User: The target is the bacterial nucleoid-associated protein A2Z34_04375: MPNYGGLDMQKLMKQAQDIQKKAAEMQESLKEIVVETTSGGGMVTVKISGAEEIVDIKIDKQVIDPEDKAMLEELIIAAVNEAIKKAKKVAEKEMAKVTGGIKLPGM

The starting nanobody, numbered sequentially along its chain, is: EVQLVESGGGLVQAGESLRLSCAASGSTISDYRTGWYRQPPGKQREGVAAIFSNGVTLYAESVKGRFAISKANAKNTVYLQMNSLRPEDTAVYYCKVLIDDVSYWGQGTQVTVSS

Co-folded model of the target and the binder:
Amino acid sequence: MPNYGGLDMQKLMKQAQDIQKKAAEMQESLKEIVVETTSGGGMVTVKISGAEEIVDIKIDKQVIDPEDKAMLEELIIAAVNEAIKKAKKVAEKEMAKVTGGIKLPGM
Amino acid sequence: EVQLVESGGGLVQAGESLRLSCAASGSTISDYRTGWYRQPPGKQREGVAAIFSNGVTLYAESVKGRFAISKANAKNTVYLQMNSLRPEDTAVYYCKVLIDDVSYWGQGTQVTVSS
């Protein structure tokens, strides 16, 4: 069977371009995906986008205590760090759906 | 009038345990954040442990795994179990309840941990 490498290569490059276009579109749409984390049994809640932008923080009045600023700070750190982890996992999962698990240059 | 009375402090050696009690009157503390605070010699008062209205407990990092806060609603009392005490735990310990953004404090109980 003769191999027409030029034609096969053009088809492969078109498919790669389509995947890159879809990946770029998905990366932009990640801003609209929101995940939520909590710390302290719900005392601090953080909502974060798939683009790692924090979009909301809710803090229960019970943890707003001037005599215990450190506890509030620890709860915020815990919730934000977990939010970043979730945002990264969601972004990786959604991008893998578009790329079929193939890593693209610059992504 | 909301009143808090701490008890159970004293002098102990490092590695021993103490249980502090905070008896409340004038309000039902189960509905509010209640906590323990301490003031070490020459330092500012710091939070130690809290128990919230939903039963969640939180601790300062320095006491996690060694201290446990609990409450007995029928006795309107909050407790602090302090295990594996260290000299740096030496402080006046205060109970506080937070009611509608107003803090009510006990008079404090001295805990001294000798090496």

Advisor: All structures and effects described here come from computation, not from experiment.

User: In the first trial, is the nanobody mutation F52H harmful or helpful?

Advisor: Very harmful, the prediction says. F52, in CDR2, packs against the target's M43, Q62 and V63, whereas the histidine variant cannot be placed reliably on the target. A smaller, more polar ring probably suits this largely greasy patch poorly.

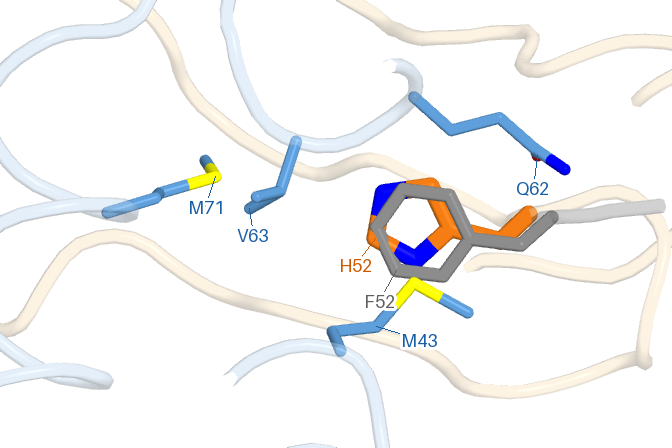
F52H beside target M43, Q62, V63 and M71, with the old side chain gray, the new one orange and target residues blue. The close-ups each come from a single predicted structure, whose polar contacts are dashed; the text counts only contacts that most of the models share.

User: Does Y32F/S103D gain or lose affinity compared with the starting design?

Advisor: It loses predicted affinity. Y32 in CDR1 only grazes target Q62, and S103 in CDR3 only grazes target E67. The variant's binding mode is uncertain. An aspartate near E67 could be repelled, but losing the tyrosine hydroxyl may also matter.

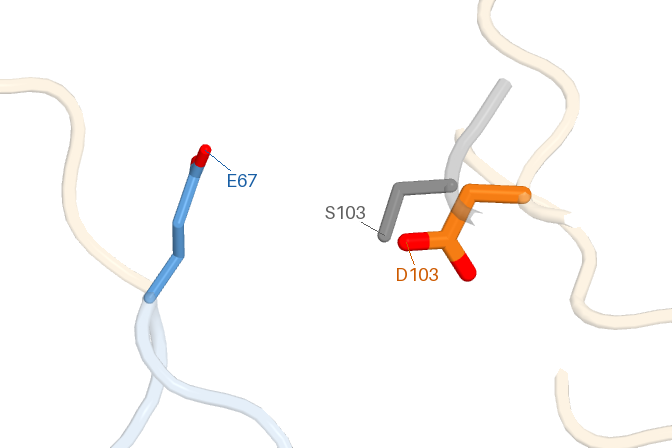
S103D near target E67.

User: Claim: R33L and the starting design bind about equally. True or false?

Advisor: False; R33L is predicted to bind worse. R33, in CDR1, hydrogen-bonds to the backbone of target Q62, packs on Q62 and D65, and forms salt bridges with D65 and D68. Leucine can supply neither the charge nor that hydrogen bond, which may be why no clear pose emerges.

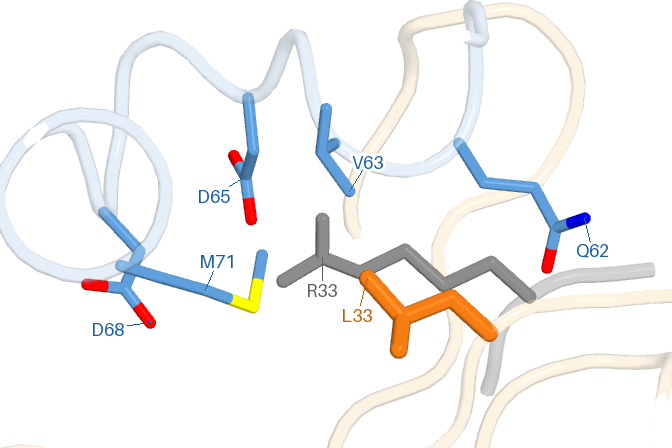
R33L with target Q62, V63, D65, D68 and M71.

User: Does L58Y/I99K hurt or help?

Advisor: It helps in the model and becomes the working design. L58, in CDR2, packs on target G40, M71 and L75. Tyrosine packs on the helical residues M71 and E74, and hydrogen-bonds to E74 and the M71 backbone. Nearby, the nanobody's F52 reaches M71 and its N54 bonds to the target's G41 backbone, though R33 loses its bridge to D68. Position 99, in CDR3, makes no lasting contact either way, so tyrosine is the likelier contributor, but neither mutation is tested alone.

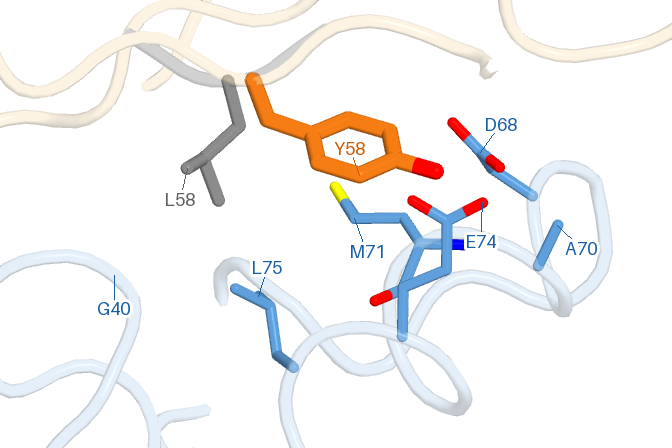
L58Y among target G40, D68, A70, M71, E74 and L75.

User: Does S53P gain or lose affinity against this working design?

Advisor: It is predicted to lose a great deal. S53, in CDR2, hydrogen-bonds to target Q62 through both backbone and side chain, while the proline variant has no dependable pose. Proline lacks both the hydroxyl and the backbone NH, and may also distort the loop.

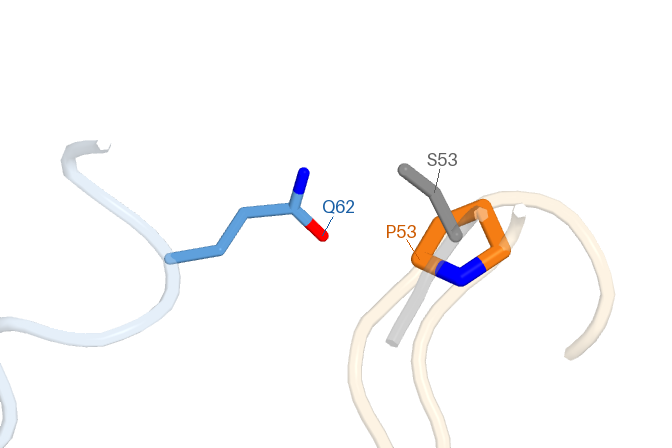
S53P next to target Q62.

User: True or false: R33H/L98V binds about as well as the working design.

Advisor: False; its computed binding is far weaker, with no convincing placement. Histidine is shorter than arginine and mostly uncharged, so it probably cannot maintain R33's salt bridge to target D65. L98, in CDR3, only brushes target K61 and Q62, and the share of the loss due to valine is unknown.

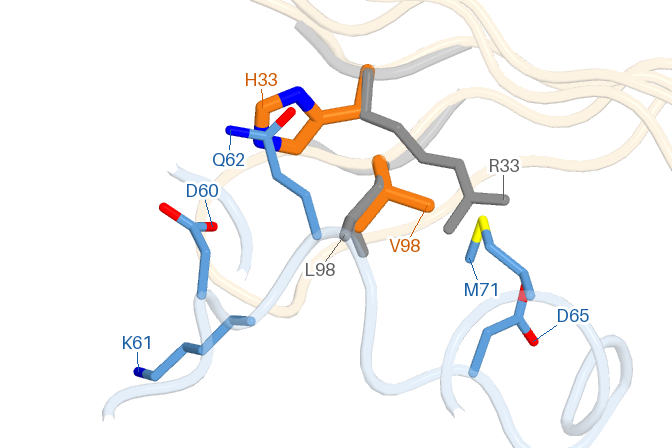
R33H/L98V laid onto the earlier design's pose, with target D60, K61, Q62, D65 and M71.

User: Is S53T/Y58I harmful or helpful?

Advisor: Harmful, going by the prediction. Threonine keeps serine's hydrogen bonds to target Q62 and adds packing there. Isoleucine packs on target M71 and L75 but gives up tyrosine's hydrogen bonds to E74 and the M71 backbone. That looks like the costlier change, although the two are made together.

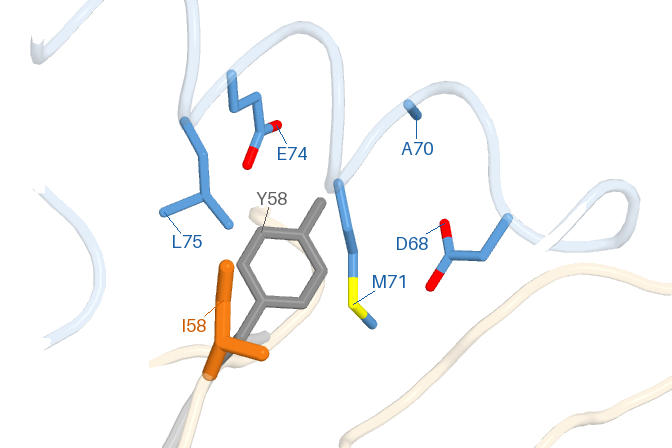
Y58I facing target D68, A70, M71, E74 and L75.

User: Does affinity rise or fall with F52R?

Advisor: Predicted affinity falls sharply. F52 now rests against target M43, Q62, V63 and M71, and with arginine the model finds no trustworthy arrangement. As with histidine, a polar side chain seems ill suited to lying among methionines and valine.

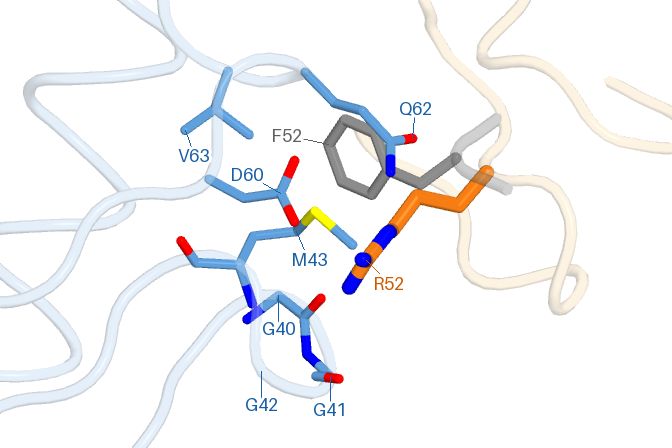
F52R laid onto the earlier design's pose, with target G40, G41, G42, M43, D60, Q62 and V63.

User: Claim: N54L/Y58F binds about like the working design. True or false?

Advisor: False; it is expected to bind much worse, and its pose is unresolved. Leucine cannot make the hydrogen bond from N54, in CDR2, to the target's G41 backbone. Phenylalanine lacks the hydroxyl that Y58 offers to the target helix. Either loss, or both, could be responsible.

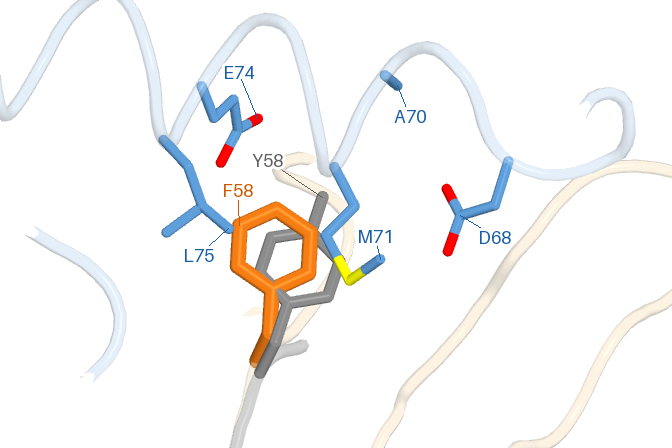
Y58F near target D68, A70, M71, E74 and L75.

User: Is K96S harmful or helpful?

Advisor: Neither, apparently: predicted binding is about the same, and the working design keeps lysine. K96, in CDR3, forms a salt bridge with target D65, while serine makes no persistent contact. The bridge seems dispensable, perhaps because R33 also pairs with D65.

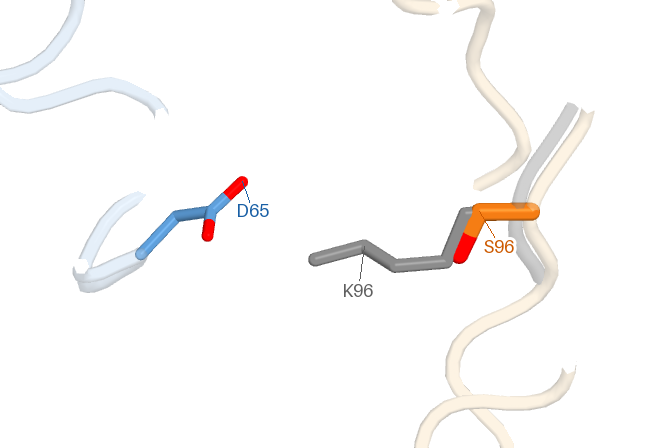
K96S near target D65.

User: Does T34A/S53T gain or lose affinity?

Advisor: It gains predicted affinity and becomes the working design. Position 34, in CDR1, has no stable target contact before or after. T53 retains the hydrogen bonds to target Q62 and adds packing, plausibly through its extra methyl group. Elsewhere, Y58 loses its bond to the M71 backbone, while the nanobody's E61 no longer sits close to the like-charged target E74. An indirect contribution from A34 remains possible. The result also suggests that isoleucine was the liability in S53T/Y58I.

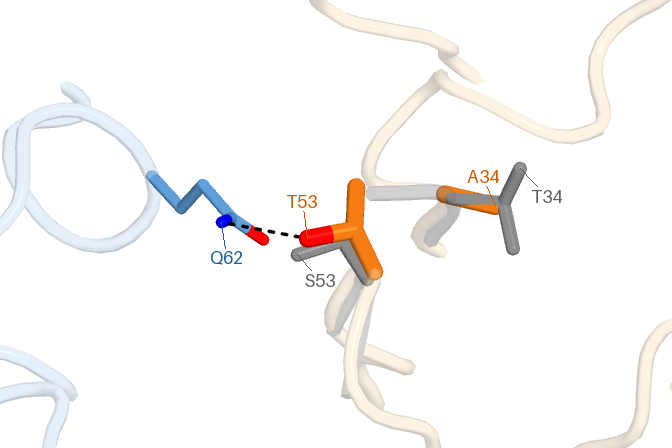
S53T/T34A with target Q62.

User: True or false: L98F leaves binding about where it is.

Advisor: False; it is predicted to bind better, and is carried forward. Leucine packs only on target Q62, whereas phenylalanine also covers the loop residues I64 and D65. The nanobody's R33 gains packing on D65 and M71, its framework Y37 switches its hydrogen bond from D65 to D68, and its Y37 and R45 lose contacts with target E67. This mutation comes alone, so the gain is its own, probably because the broad ring covers more of the loop.

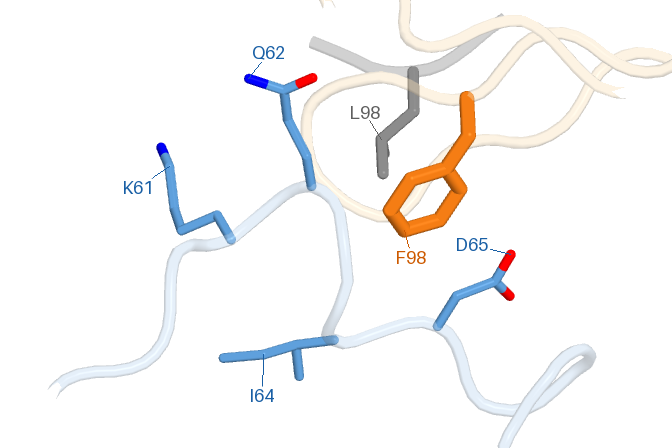
L98F against target K61, Q62, I64 and D65.

User: Does R33G/F98I hurt or help?

Advisor: It hurts badly in the prediction, leaving no credible pose. Glycine removes the side chain that engages target Q62, D65 and M71, and isoleucine replaces the ring lying on Q62, I64 and D65. Both probably weaken the hold on the same stretch of target, in unknown proportions.

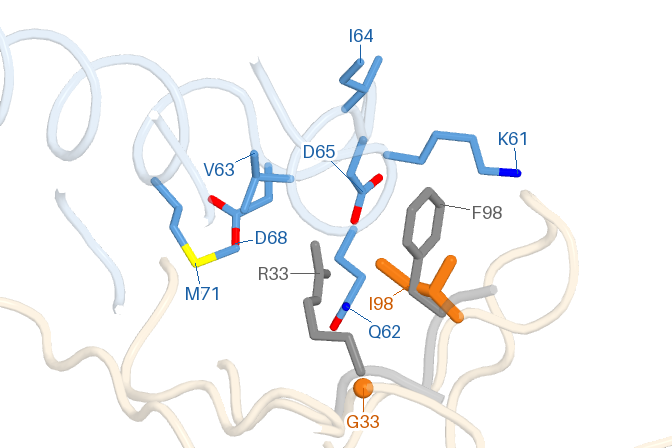
R33G/F98I laid onto the earlier design's pose, with target K61, Q62, V63, I64, D65, D68 and M71.

User: Does V56Y/Y58W gain or lose affinity?

Advisor: It loses affinity in the model. At 56, in CDR2, tyrosine packs on target G40 and G41 just as valine does. Tryptophan keeps a hydrogen bond to target E74 and packing on M71 and E74, but loses L75. The nanobody's R33 and A50 also lose packing on M71. New salt bridges to target E67 and D68 do not make up the difference, and the added bulk may spoil the fit.

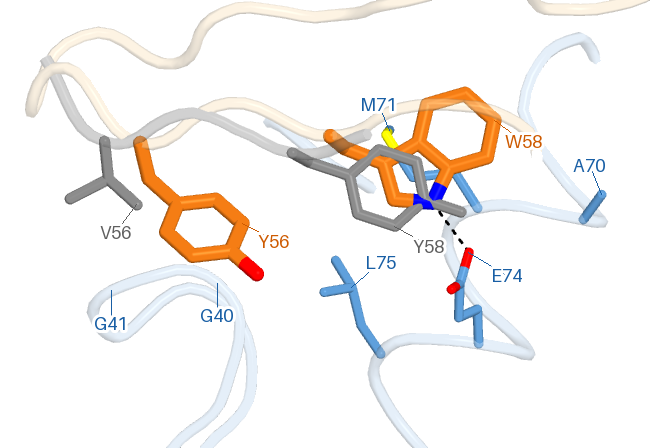
V56Y/Y58W with target G40, G41, A70, M71, E74 and L75.

User: Claim: T53V/Y58W and the working design bind about equally. True or false?

Advisor: False; the variant is computed to bind worse. Valine keeps the packing and backbone hydrogen bond to target Q62 but lacks threonine's hydroxyl bond. Tryptophan again bonds to target E74 and misses L75, and R33 again loses packing on D65 and M71. The repeated pattern casts suspicion on tryptophan without clearing valine.

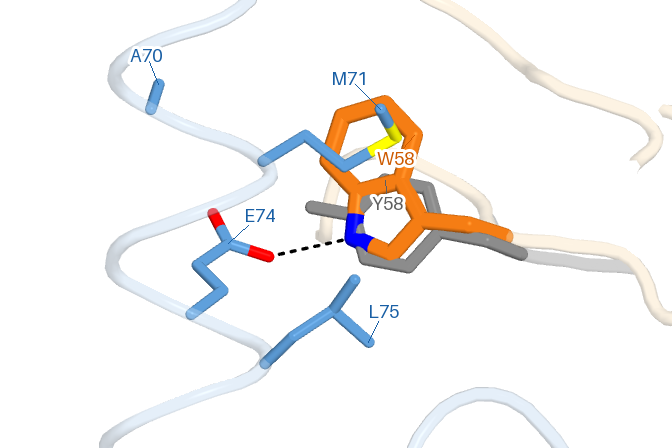
Y58W beside target A70, M71, E74 and L75.

User: Is F52Y/Y58F harmful or helpful?

Advisor: Very harmful, as modelled. Both rings keep their packing partners on the target: M43, Q62, V63 and M71 for position 52, and M71, E74 and L75 for 58. Only the hydrogen bond to E74 disappears, so the contacts hardly explain so large a drop. Putting a hydroxyl into the greasy patch at 52 may add to the cost.

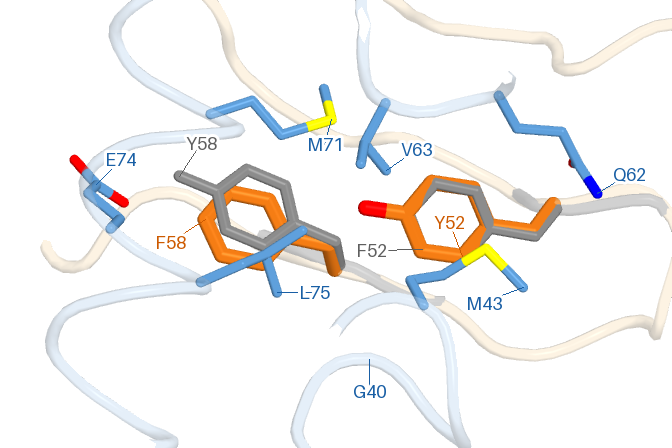
F52Y/Y58F with target G40, M43, Q62, V63, M71, E74 and L75.

User: Does R33H/Y58F gain or lose affinity?

Advisor: It loses much of its predicted affinity, and the model cannot settle on a pose. The mutations remove the arginine that pairs with target D65 and the hydroxyl that bonds to target E74. Each appears in other poor variants, but neither is tried alone.

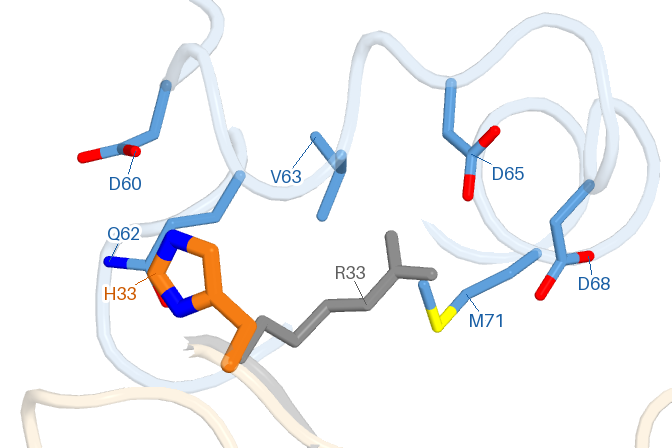
R33H laid onto the earlier design's pose, with target D60, Q62, V63, D65, D68 and M71.

User: Which design is best overall?

Advisor: The one carrying T34A/S53T/L58Y/L98F/I99K, which has a confidently modelled interface and is predicted to bind far better than the start.

Its sequence is: EVQLVESGGGLVQAGESLRLSCAASGSTISDYRAGWYRQPPGKQREGVAAIFTNGVTYYAESVKGRFAISKANAKNTVYLQMNSLRPEDTAVYYCKVFKDDVSYWGQGTQVTVSS

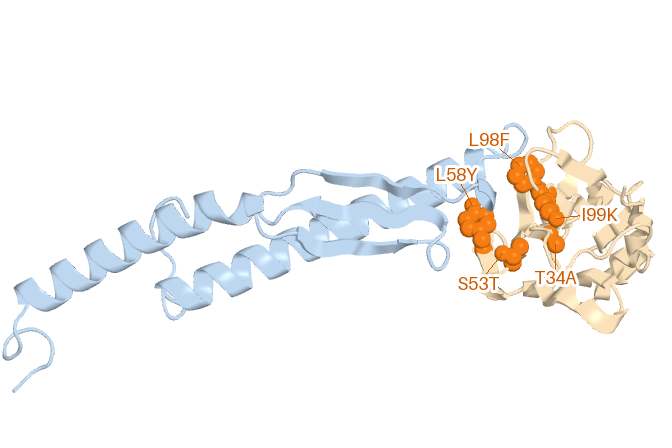
The final complex, with the target pale blue, the nanobody pale orange and side chains that differ from the start as orange spheres.

User: What does this target want from a binder?

Advisor: The predictions favor a grip on the target's Q62 to D65 stretch and the neighbouring helix face at M71, E74 and L75. On the nanobody, they favor arginine at 33 to reach the Q62 backbone and D65, phenylalanine at 52 for the methionine-rich patch, and phenylalanine at 98 to cover Q62, I64 and D65. From paired mutations, and so less certainly, they favor threonine at 53 to bond and pack with Q62, tyrosine at 58 to lie on the helix and bond to E74, and keeping N54 for the G41 backbone. Lysine at 96 appears optional.

They disfavor replacing R33, polar side chains at 52 and proline at 53. Variants that trade Y58 for isoleucine, phenylalanine or tryptophan also fare worse, as does the one placing aspartate at 103 near target E67, though each of these carries a second mutation.